Student: The target is a DUF600 family protein from Pseudomonas: MSTDQGIYQGLGEILSAIAPQQAQWVSVEVELSPTGDHAKLFYDYQTEGSEPQWFVPEPARVDHDIRLLLIKLRAYFAGNNLFEQGKPWTRCMIKLDLQTGKFAADFKYE

The starting antibody Fv, numbered sequentially along each chain, is: VH: QVQLVQSGAEVKKPGASVKVSCKASGYTDNNYFINWVRQATGQGLEWMGWMNLRGPVPGYAQKFQGRVTMTRNTSISTAYMELSSLRSEDTAVYYCARIPDPYFPPDDDESSVWGQGTTVTVSS VL: QSVLTQPPSVSAAPGQKVTISCSGSSSNIDGYGVYWYQQLPGTAPKLLIYSNDQRPSGIPDRFSGSKSGTSATLGITGLQTGDEADYYCGTWGLNIVINYVFGGGTKLTVL

Computed backbone of the complex, before any changes:
């Protein structure tokens, strides 16, 4: 397994590939189950001059691929003792700025 | 119709770099990826990476990670692939191509358009 | 080497039928659409089949595709001498990052 940098690269590639036309940024918030066997995914984007909008990528493969990468990321956190207070995060918010390529990830714990 | 026209043949020495251009015409939106594929004489097709013309996130095949850079100039509808630290094994025809998107394949003939190819020869 | 396995060659007489197999894995063919390309000598590849079994405009219905699990098949009926070419399967895959993979290619000879 590569470093967490490779996982963030893969997440950024997926977000870039699904981004709606003219989006300035695209994001996904993921509620990942304790085993990672299912997830709830919420996607948002914004075009210039408009308020943020939600969207749903049509192919189920998008949700599947993001879930698989987040399983790997949570395993990376476990293997490197990165969890706050020893508890796995349950939610992840990932945002890609399509103008700059800036990538952000935010993790929420119970 | 989308057309992809590539720069001309290159002859390079080992250790040099090469930069191949791919000019696109007929694009109606920027939601297409430009892929780079190479083929050595008598060999199969080898994918090198891709870049979305709308976004700044290229993806590279692991074999070329650290040696390849894919860029674009959207004002002239041109994509570039630069391969550094050339070896004789890099001798090939290099294609730019629009390969169907992994998630949202288009429904029309423009889903797969290939440039004419650029022969790069690396010899001492 | 090639992540997708194809036979190196196939042959048949004009008017006959051939099939070309493409064997992959759960990380590629099983989860993504399969594409087939024809490459005539000295030319760039040309798309024959996309999304497993769909034909682009201008591709005759004697070319067909199918997918089952981690395997895909290109079928060609009514073989013509102009069908002599190399044929490649291709698909997307995910490991840590998204990548495209090609089969090793199959040389079709029409005897």
């Amino acid at each position: 397994m590569s470093t967490d940098q490779g996982i963030y690269q893969g997440l950024g590639e997926i977000l870039s590939a699904i981004a709606p036309q003219q989006a300035q940024w695209v994001s996904v918030e993921v509620e990942l189950s304790p085993t990672g066997d299912h997830a709830k995914l919420f996607y948002d984007y914004q075009t210039e001059g408009s308020e943020p909008q939600w969207f749903v990528p049509e192919p189920a493969r998008v949700d599947h691929d993001i879930r698989l990468l987040l399983i790997k990321l949570r395993a990376y956190f476990a293997g490197n003792n990165l969890f706050e207070q020893g508890k796995p995060w349950t939610r992840c918010m990932i945002k890609l700025d399509l103008q700059t390529g800036k990538f952000a990830a935010d993790f929420k714990y119970e | 119709q989308v057309q992809l026209v590539q720069s001309g043949a290159e002859v390079k020495k080992p250790g040099a770099s090469v930069k191949v251009s791919c000019k696109a015409s007929g694009y109606t939106d920027n939601n297409y990826f430009i892929n780079w594929v190479r083929q050595a004489t008598g060999q199969g097709l080898e994918w090198m990476g891709w870049m979305n013309l709308r976004g700044p996130v290229p993806g590279y095949a692991q074999k070329f990670q650290g040696r390849v850079t894919m860029t674009r100039n959207t004002s002239i509808s041109t994509a570039y692939m630069e391969l550094s630290s050339l070896r004789s094994e890099d001798t090939a025809v290099y294609y730019c191509a629009r390969i169907p998107d992994p998630y949202f394949p288009p429904d029309d003939d423009e889903s797969s358009v290939w440039g004419q190819g650029t022969t790069v020869t690396v010899s001492s | 080497q090639s992540v997708l396995t194809q036979p190196p060659s196939v042959s048949a007489a004009p008017g006959q039928k051939v099939t070309i197999s493409c064997s992959g894995s759960s990380s590629n063919i099983d989860g993504y659409g399969v594409y087939w390309y024809q490459q005539l000598p000295g030319t760039a590849p040309k798309l024959l089949i996309y999304s497993n079994d769909q034909r682009p405009s201008g591709i005759p219905d004697r070319f067909s595709g199918s997918k089952s699990g981690t395997s895909a098949t290109l079928g060609i009926t009514g073989l013509q001498t102009g069908d002599e070419a190399d044929y490649y399967c291709g698909t997307w895959g995910l490991n840590i990052v998204i990548n495209y993979v090609f089969g090793g290619g199959t040389k079709l000879t029409v005897l």

Tutor: However plausible they seem, the structures and binding effects here are predicted, not measured.

Student: The first round is H:p.Gly59Arg, where H: and L: mark the binder's chains and target residues have no prefix. What happens?

Tutor: H:Gly59, in CDR-H2, grazes Gln9 and Glu13. The substitution is a large predicted loss. No reliable complex emerges; perhaps arginine has no room against this helix.

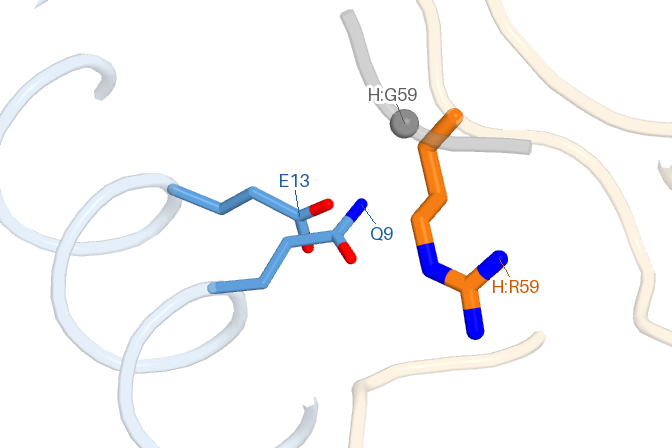
H:p.Gly59Arg beside Gln9 and Glu13, with the old residue gray, the new one orange and target residues blue. In every panel, a dashed line is a polar contact in that particular model; only those that persist from model to model count as bonds in the text.

Student: What about H:p.Tyr103Arg?

Tutor: In CDR-H3, H:Tyr103 nestles among Ile14, Ala17, Ile18, Arg61, Val62 and Asp65, and hydrogen-bonds to Asp65. The variant is a far poorer predicted binder, with no dependable placement. Arginine probably cannot replace a ring in this largely nonpolar pocket.

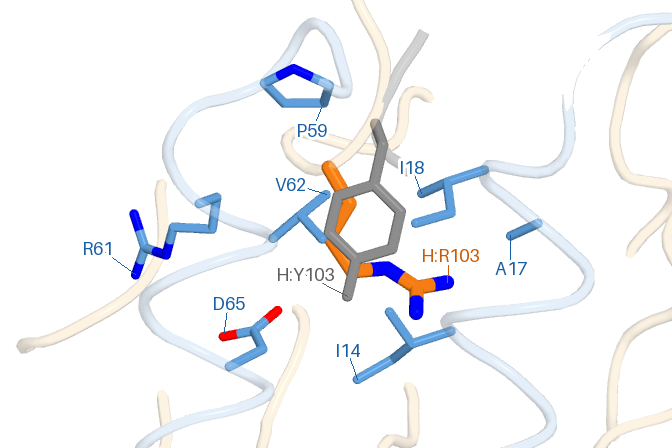
H:p.Tyr103Arg among Ile14, Ile18, Val62 and Asp65.

Student: And H:p.Asn52His/H:p.Gly59Arg?

Tutor: In CDR-H2, H:Asn52 hydrogen-bonds to the Ser16 backbone, while H:Gly59 skims Gln9 and Glu13. The calculation strongly disfavors the pair and leaves its placement uncertain. The arginine alone was already costly, so the histidine cannot be judged.

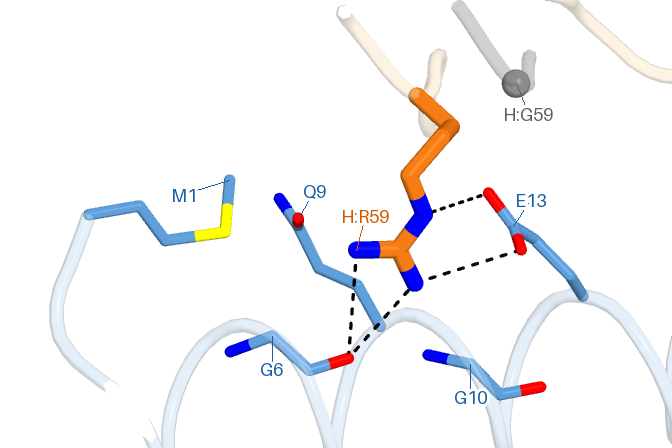
H:p.Gly59Arg near Gln9, Gly10 and Glu13.

Student: How does H:p.Arg54Trp/H:p.Phe104Asp fare?

Tutor: H:Arg54, in CDR-H2, brushes Pro20, Gln22, Ala23 and Leu98; H:Phe104, in CDR-H3, rests on Ile18 and Pro59. Predicted binding is greatly reduced, with no trustworthy structure. Either a charge on that nonpolar patch or tryptophan's bulk could be responsible.

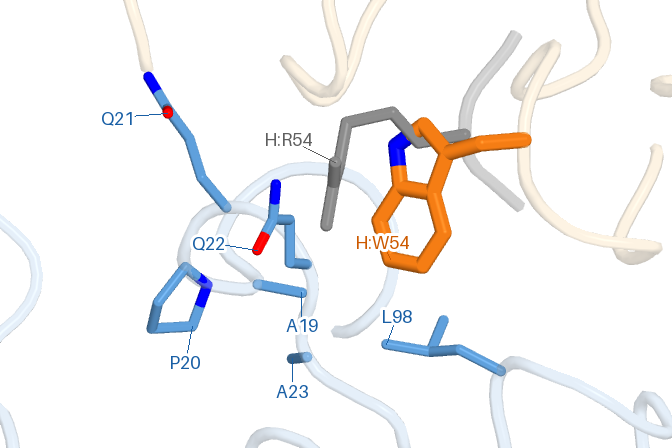
H:p.Arg54Trp near Pro20, Gln22, Ala23 and Leu98.

Student: What does H:p.Gly55Ser/H:p.Pro58Thr do?

Tutor: Within CDR-H2, H:Gly55 only just reaches Leu98, and the H:Pro58 backbone hydrogen-bonds to Gln9. This is a predicted gain, and both substitutions enter the baseline, our best design so far. H:Ser55 lies against Leu98, taking over from H:Pro56, and hydrogen-bonds to its backbone; H:Thr58 keeps the Gln9 bond. The added bond may help, but the two effects cannot be separated.

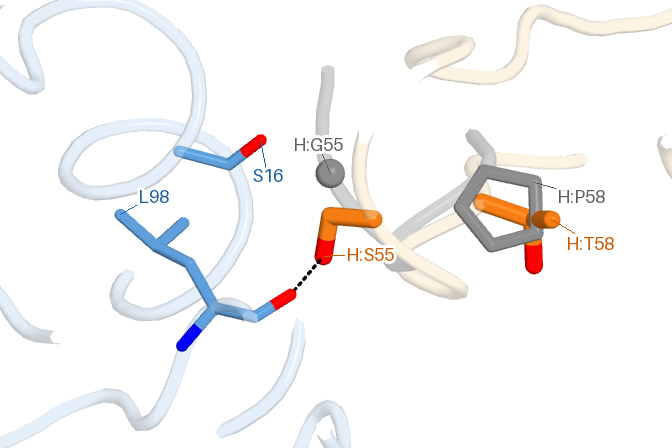
H:p.Gly55Ser/H:p.Pro58Thr with Ser16 and Leu98.

Student: And H:p.Tyr103Arg on this baseline?

Tutor: The tyrosine still fills its pocket and bonds to Asp65. Replacing it is again a large predicted loss. Arginine forms a salt bridge with Asp65 and touches Arg61, but leaves Ile14, Ala17, Ile18 and Val62. Pairing charges apparently does not repay the lost packing.

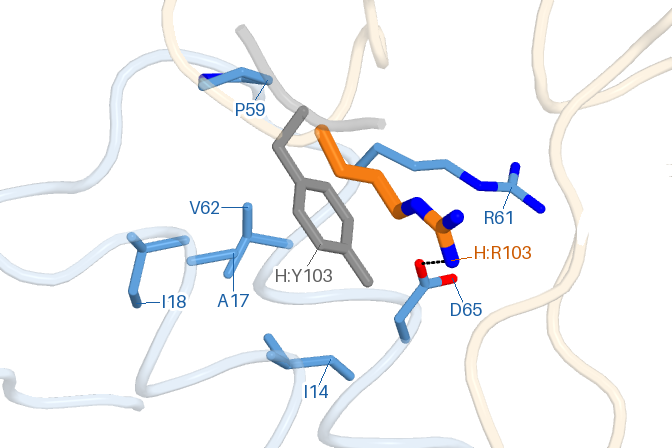
H:p.Tyr103Arg with Ile14, Ile18, Arg61 and Asp65.

Student: What comes of H:p.Gly59Glu/H:p.Tyr103Arg?

Tutor: The glycine borders Gln9 and Glu13, and the tyrosine spans the pocket from Ile14 to Asp65. This pair is heavily disfavored by the calculation and has no convincing placement. The arginine could explain that alone, leaving glutamate's effect unknown.

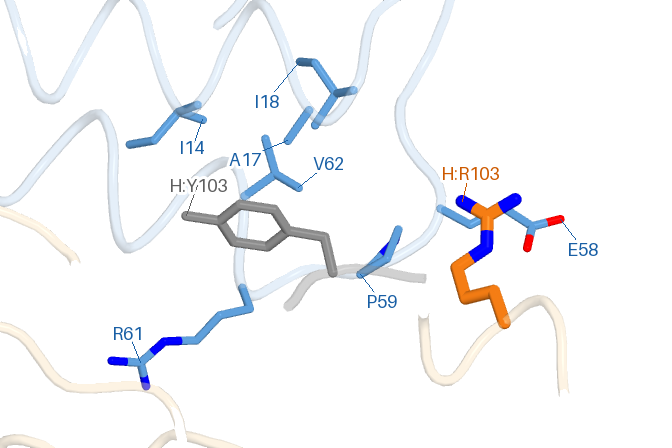
H:p.Tyr103Arg, with the variant laid onto the earlier design's pose, near Ile14, Ile18, Arg61 and Val62.

Student: How about H:p.Pro56Ile?

Tutor: H:Pro56 sits against the target loop at Gln99 and Thr100. Predicted binding is improved, so isoleucine joins the baseline. It keeps those contacts, reaches Gly101 and makes a backbone-to-backbone hydrogen bond with Leu98, while H:Asn52 regains its bond to the Ser16 backbone. Likely reasons are the backbone NH that proline lacks and a side chain that fits the loop.

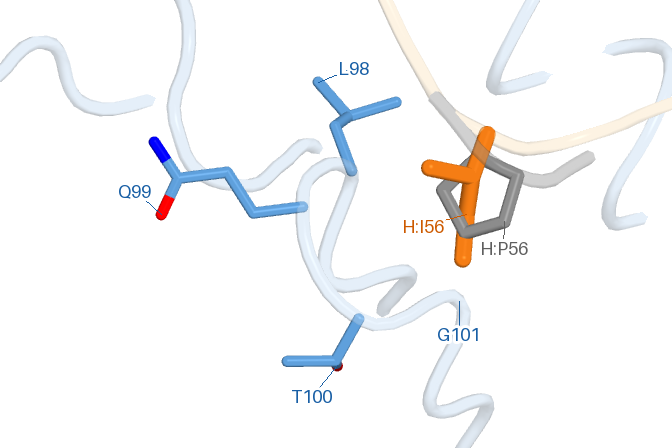
H:p.Pro56Ile beside Leu98, Gln99, Thr100 and Gly101.

Student: And H:p.Ile56Gly?

Tutor: H:Ile56 holds the loop from Leu98 to Gly101. The glycine variant is a poorer predicted binder. This position loses all lasting contact, and H:Asn52 and H:Arg54 lose bonds to the target backbone, though other contacts appear. Glycine also has an NH, so the side chain seems necessary to seat the loop.

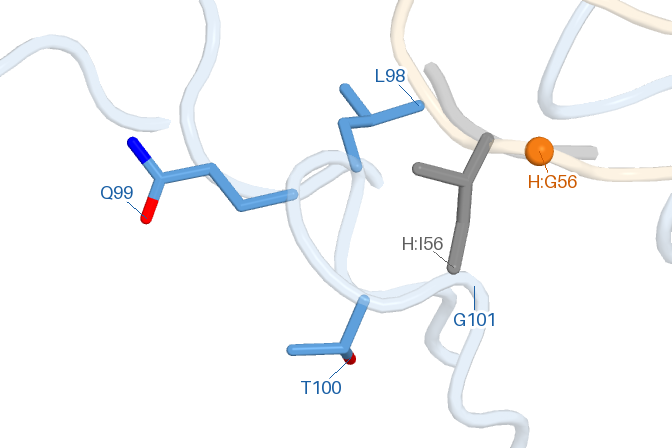
H:p.Ile56Gly with Leu98 through Gly101.

Student: What happens with L:p.Ile96Leu?

Tutor: L:Ile96, in CDR-L3, contacts Gly6 and Ile7. Predicted binding is essentially unchanged, and isoleucine stays. Leucine touches Gly6 and Lys72, plausibly an even trade between similar side chains.

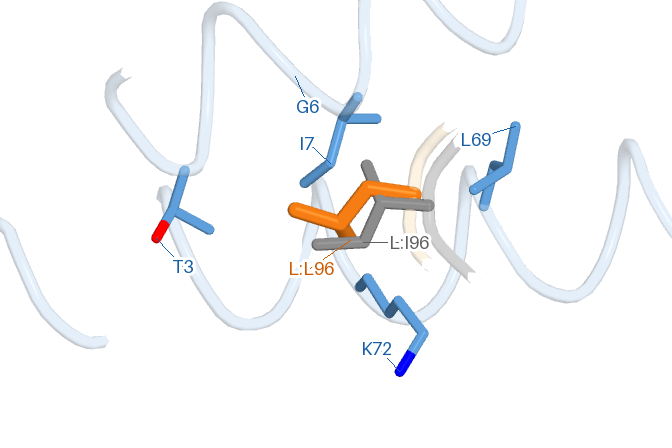
L:p.Ile96Leu near Gly6, Ile7 and Lys72.

Student: And with H:p.Asp29Phe/H:p.Asn52Phe?

Tutor: H:Asp29, in CDR-H1, grazes Gln21, and H:Asn52 hydrogen-bonds to both backbone and side chain of Ser16. The result is a predicted loss. H:Phe29 finds no steady partner, H:Phe52 merely leans on Ser16, and H:Val57 and L:Val97 leave Glu13. The missing hydrogen bonds may matter, though neither substitution is isolated.

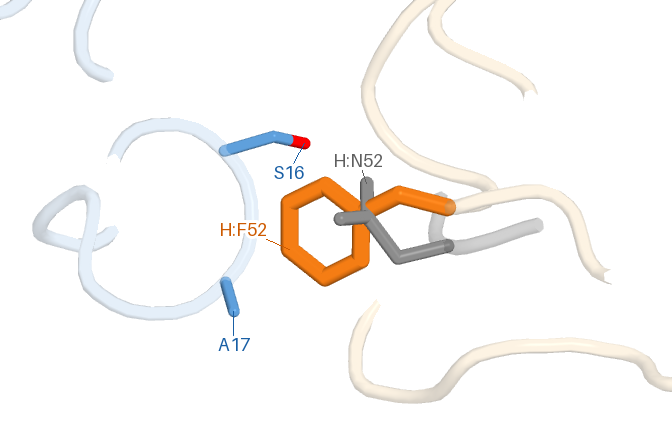
H:p.Asn52Phe beside Ser16 and Ala17.

Student: What about H:p.Tyr103Phe?

Tutor: This removes the hydroxyl that bonds to Asp65 from the pocket's aromatic ring. Predicted binding is sharply reduced. Phenylalanine keeps the other pocket contacts but loses Asp65, and H:Ile56 and L:Val97 shed some packing. Taken with arginine, this suggests the site needs both ring and hydrogen bond.

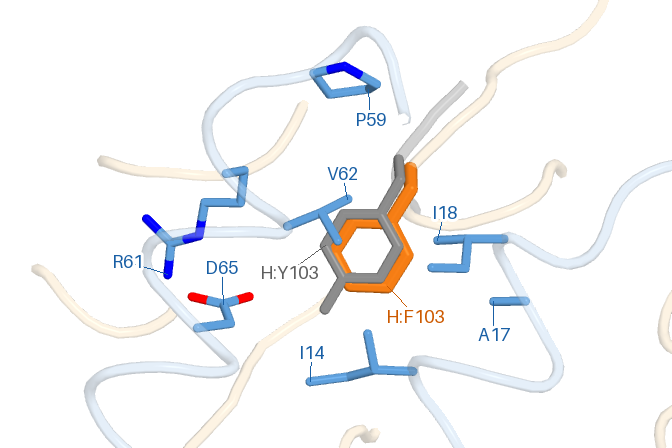
H:p.Tyr103Phe among Ile14, Ile18, Val62 and Asp65.

Student: How does L:p.Val97Thr fare?

Tutor: L:Val97, in CDR-L3, lies along Gln9, Gly10 and Glu13. Threonine is favored by the calculation and carried forward. It touches the same residues, and the L:Ser26 backbone gains a hydrogen bond to Arg61. A similar shape with a hydroxyl may suit this polar surface, but the local contacts do not explain the gain.

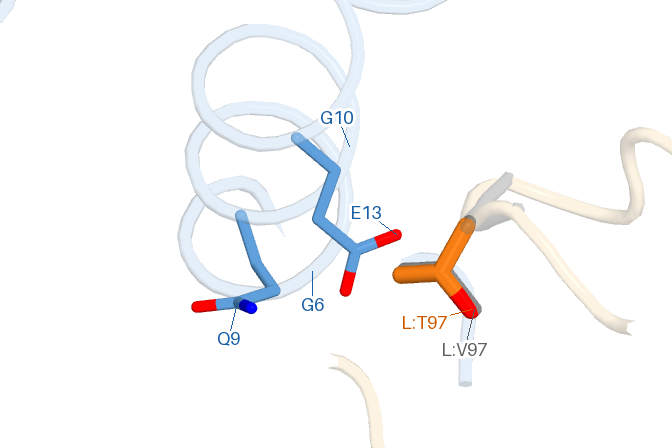
L:p.Val97Thr against Gln9, Gly10 and Glu13.

Student: What of H:p.Thr58Pro/H:p.Phe104Leu?

Tutor: The H:Thr58 backbone bonds to Gln9, and H:Phe104 covers Ile18, Pro57 and Pro59. This is a much poorer predicted binder. Proline keeps the Gln9 bond, but leucine only brushes Ala17 and Pro59, and H:Asn52 releases Ser16. Losing the ring is a plausible cause, although the return to proline may contribute.

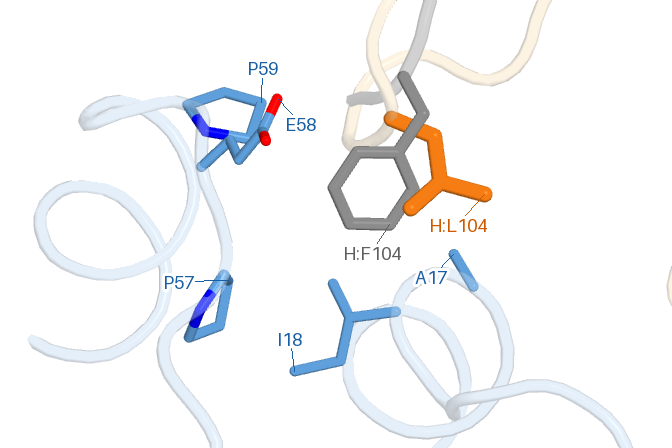
H:p.Phe104Leu near Ala17, Ile18, Pro57 and Pro59.

Student: And L:p.Leu94Phe?

Tutor: L:Leu94, in CDR-L3, rests on Asp65 and Leu69. The calculation disfavors the substitution. Phenylalanine keeps both contacts and adds Ile14, with further contacts appearing elsewhere, so the loss has no evident cause. The ring may crowd the site.

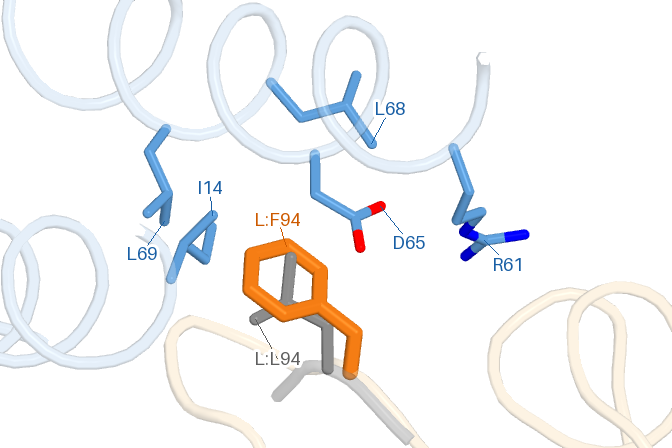
L:p.Leu94Phe with Ile14, Asp65 and Leu69.

Student: What does L:p.Gly31Tyr do?

Tutor: L:Gly31, in CDR-L1, scarcely reaches Arg61. Predicted binding is reduced. Tyrosine packs and hydrogen-bonds with Arg61, His64 and Asp65, yet H:Asn52 loses its Ser16 bonds and H:Arg54 its bond to Ala17. The new contacts may shift the binder at the expense of CDR-H2.

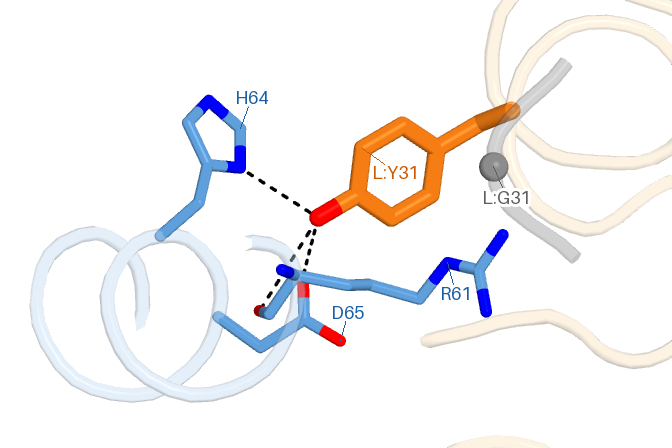
L:p.Gly31Tyr beside Arg61, His64 and Asp65.

Student: And H:p.Arg54Lys/L:p.Ile98Leu?

Tutor: H:Arg54 bonds to the Ala17 and Ala19 backbones and rests on Ala19. L:Ile98, in CDR-L3, contacts Glu13 and Ile14, its backbone bonding to Glu13. Predicted binding is about the same, so the baseline stands. Everything but the Ala19 packing persists, probably because both substitutions conserve the chemistry.

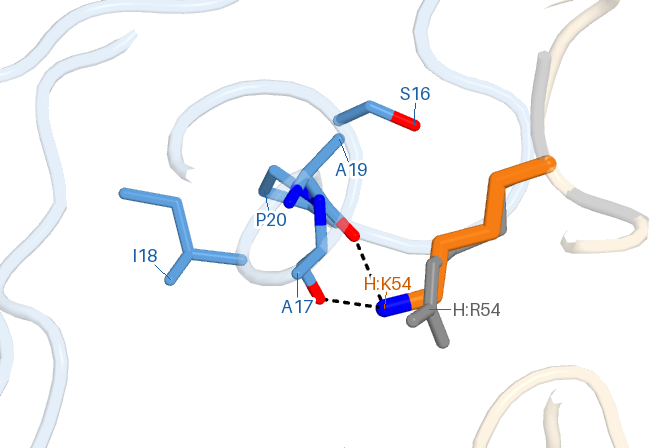
H:p.Arg54Lys near Ala17 and Ala19.

Student: Which design is best overall?

Tutor: The one carrying H:p.Gly55Ser/H:p.Pro56Ile/H:p.Pro58Thr/L:p.Val97Thr. It is a far better predicted binder than the start, with a confidently modelled interface: VH: QVQLVQSGAEVKKPGASVKVSCKASGYTDNNYFINWVRQATGQGLEWMGWMNLRSIVTGYAQKFQGRVTMTRNTSISTAYMELSSLRSEDTAVYYCARIPDPYFPPDDDESSVWGQGTTVTVSS VL: QSVLTQPPSVSAAPGQKVTISCSGSSSNIDGYGVYWYQQLPGTAPKLLIYSNDQRPSGIPDRFSGSKSGTSATLGITGLQTGDEADYYCGTWGLNITINYVFGGGTKLTVL

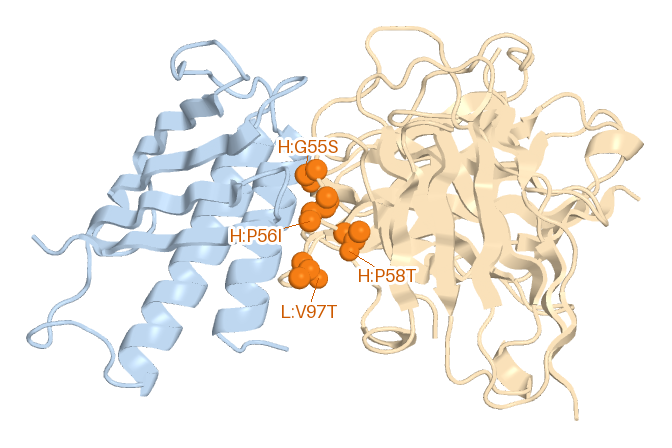
The final complex, with the target pale blue, the binder pale orange and side chains differing from the start as orange spheres.

Student: So what does this target want from a binder?

Tutor: The predictions favor tyrosine at H:103, its ring between the helices bearing Ile14 and Val62 and its hydroxyl on Asp65. They also appear to favor aromatic H:Phe104 over Ile18 and Pro59, and small, polar H:Asn52 at Ser16, though those positions changed only in pairs.

Along the Leu98 loop, they favor H:Ile56, which offers both a backbone NH and a side chain that packs; H:Ser55 and H:Thr58 are supported only together. In CDR-L3, they favor threonine at L:97 amid aliphatic residues at L:94, L:96 and L:98. Leucine seems tolerated at the latter two, as does lysine at H:54.

They argue against arginine at H:59, arginine or phenylalanine at H:103, glycine at H:56, and the aromatic rings tried at L:31 and L:94, where extra contacts come with poorer predicted binding.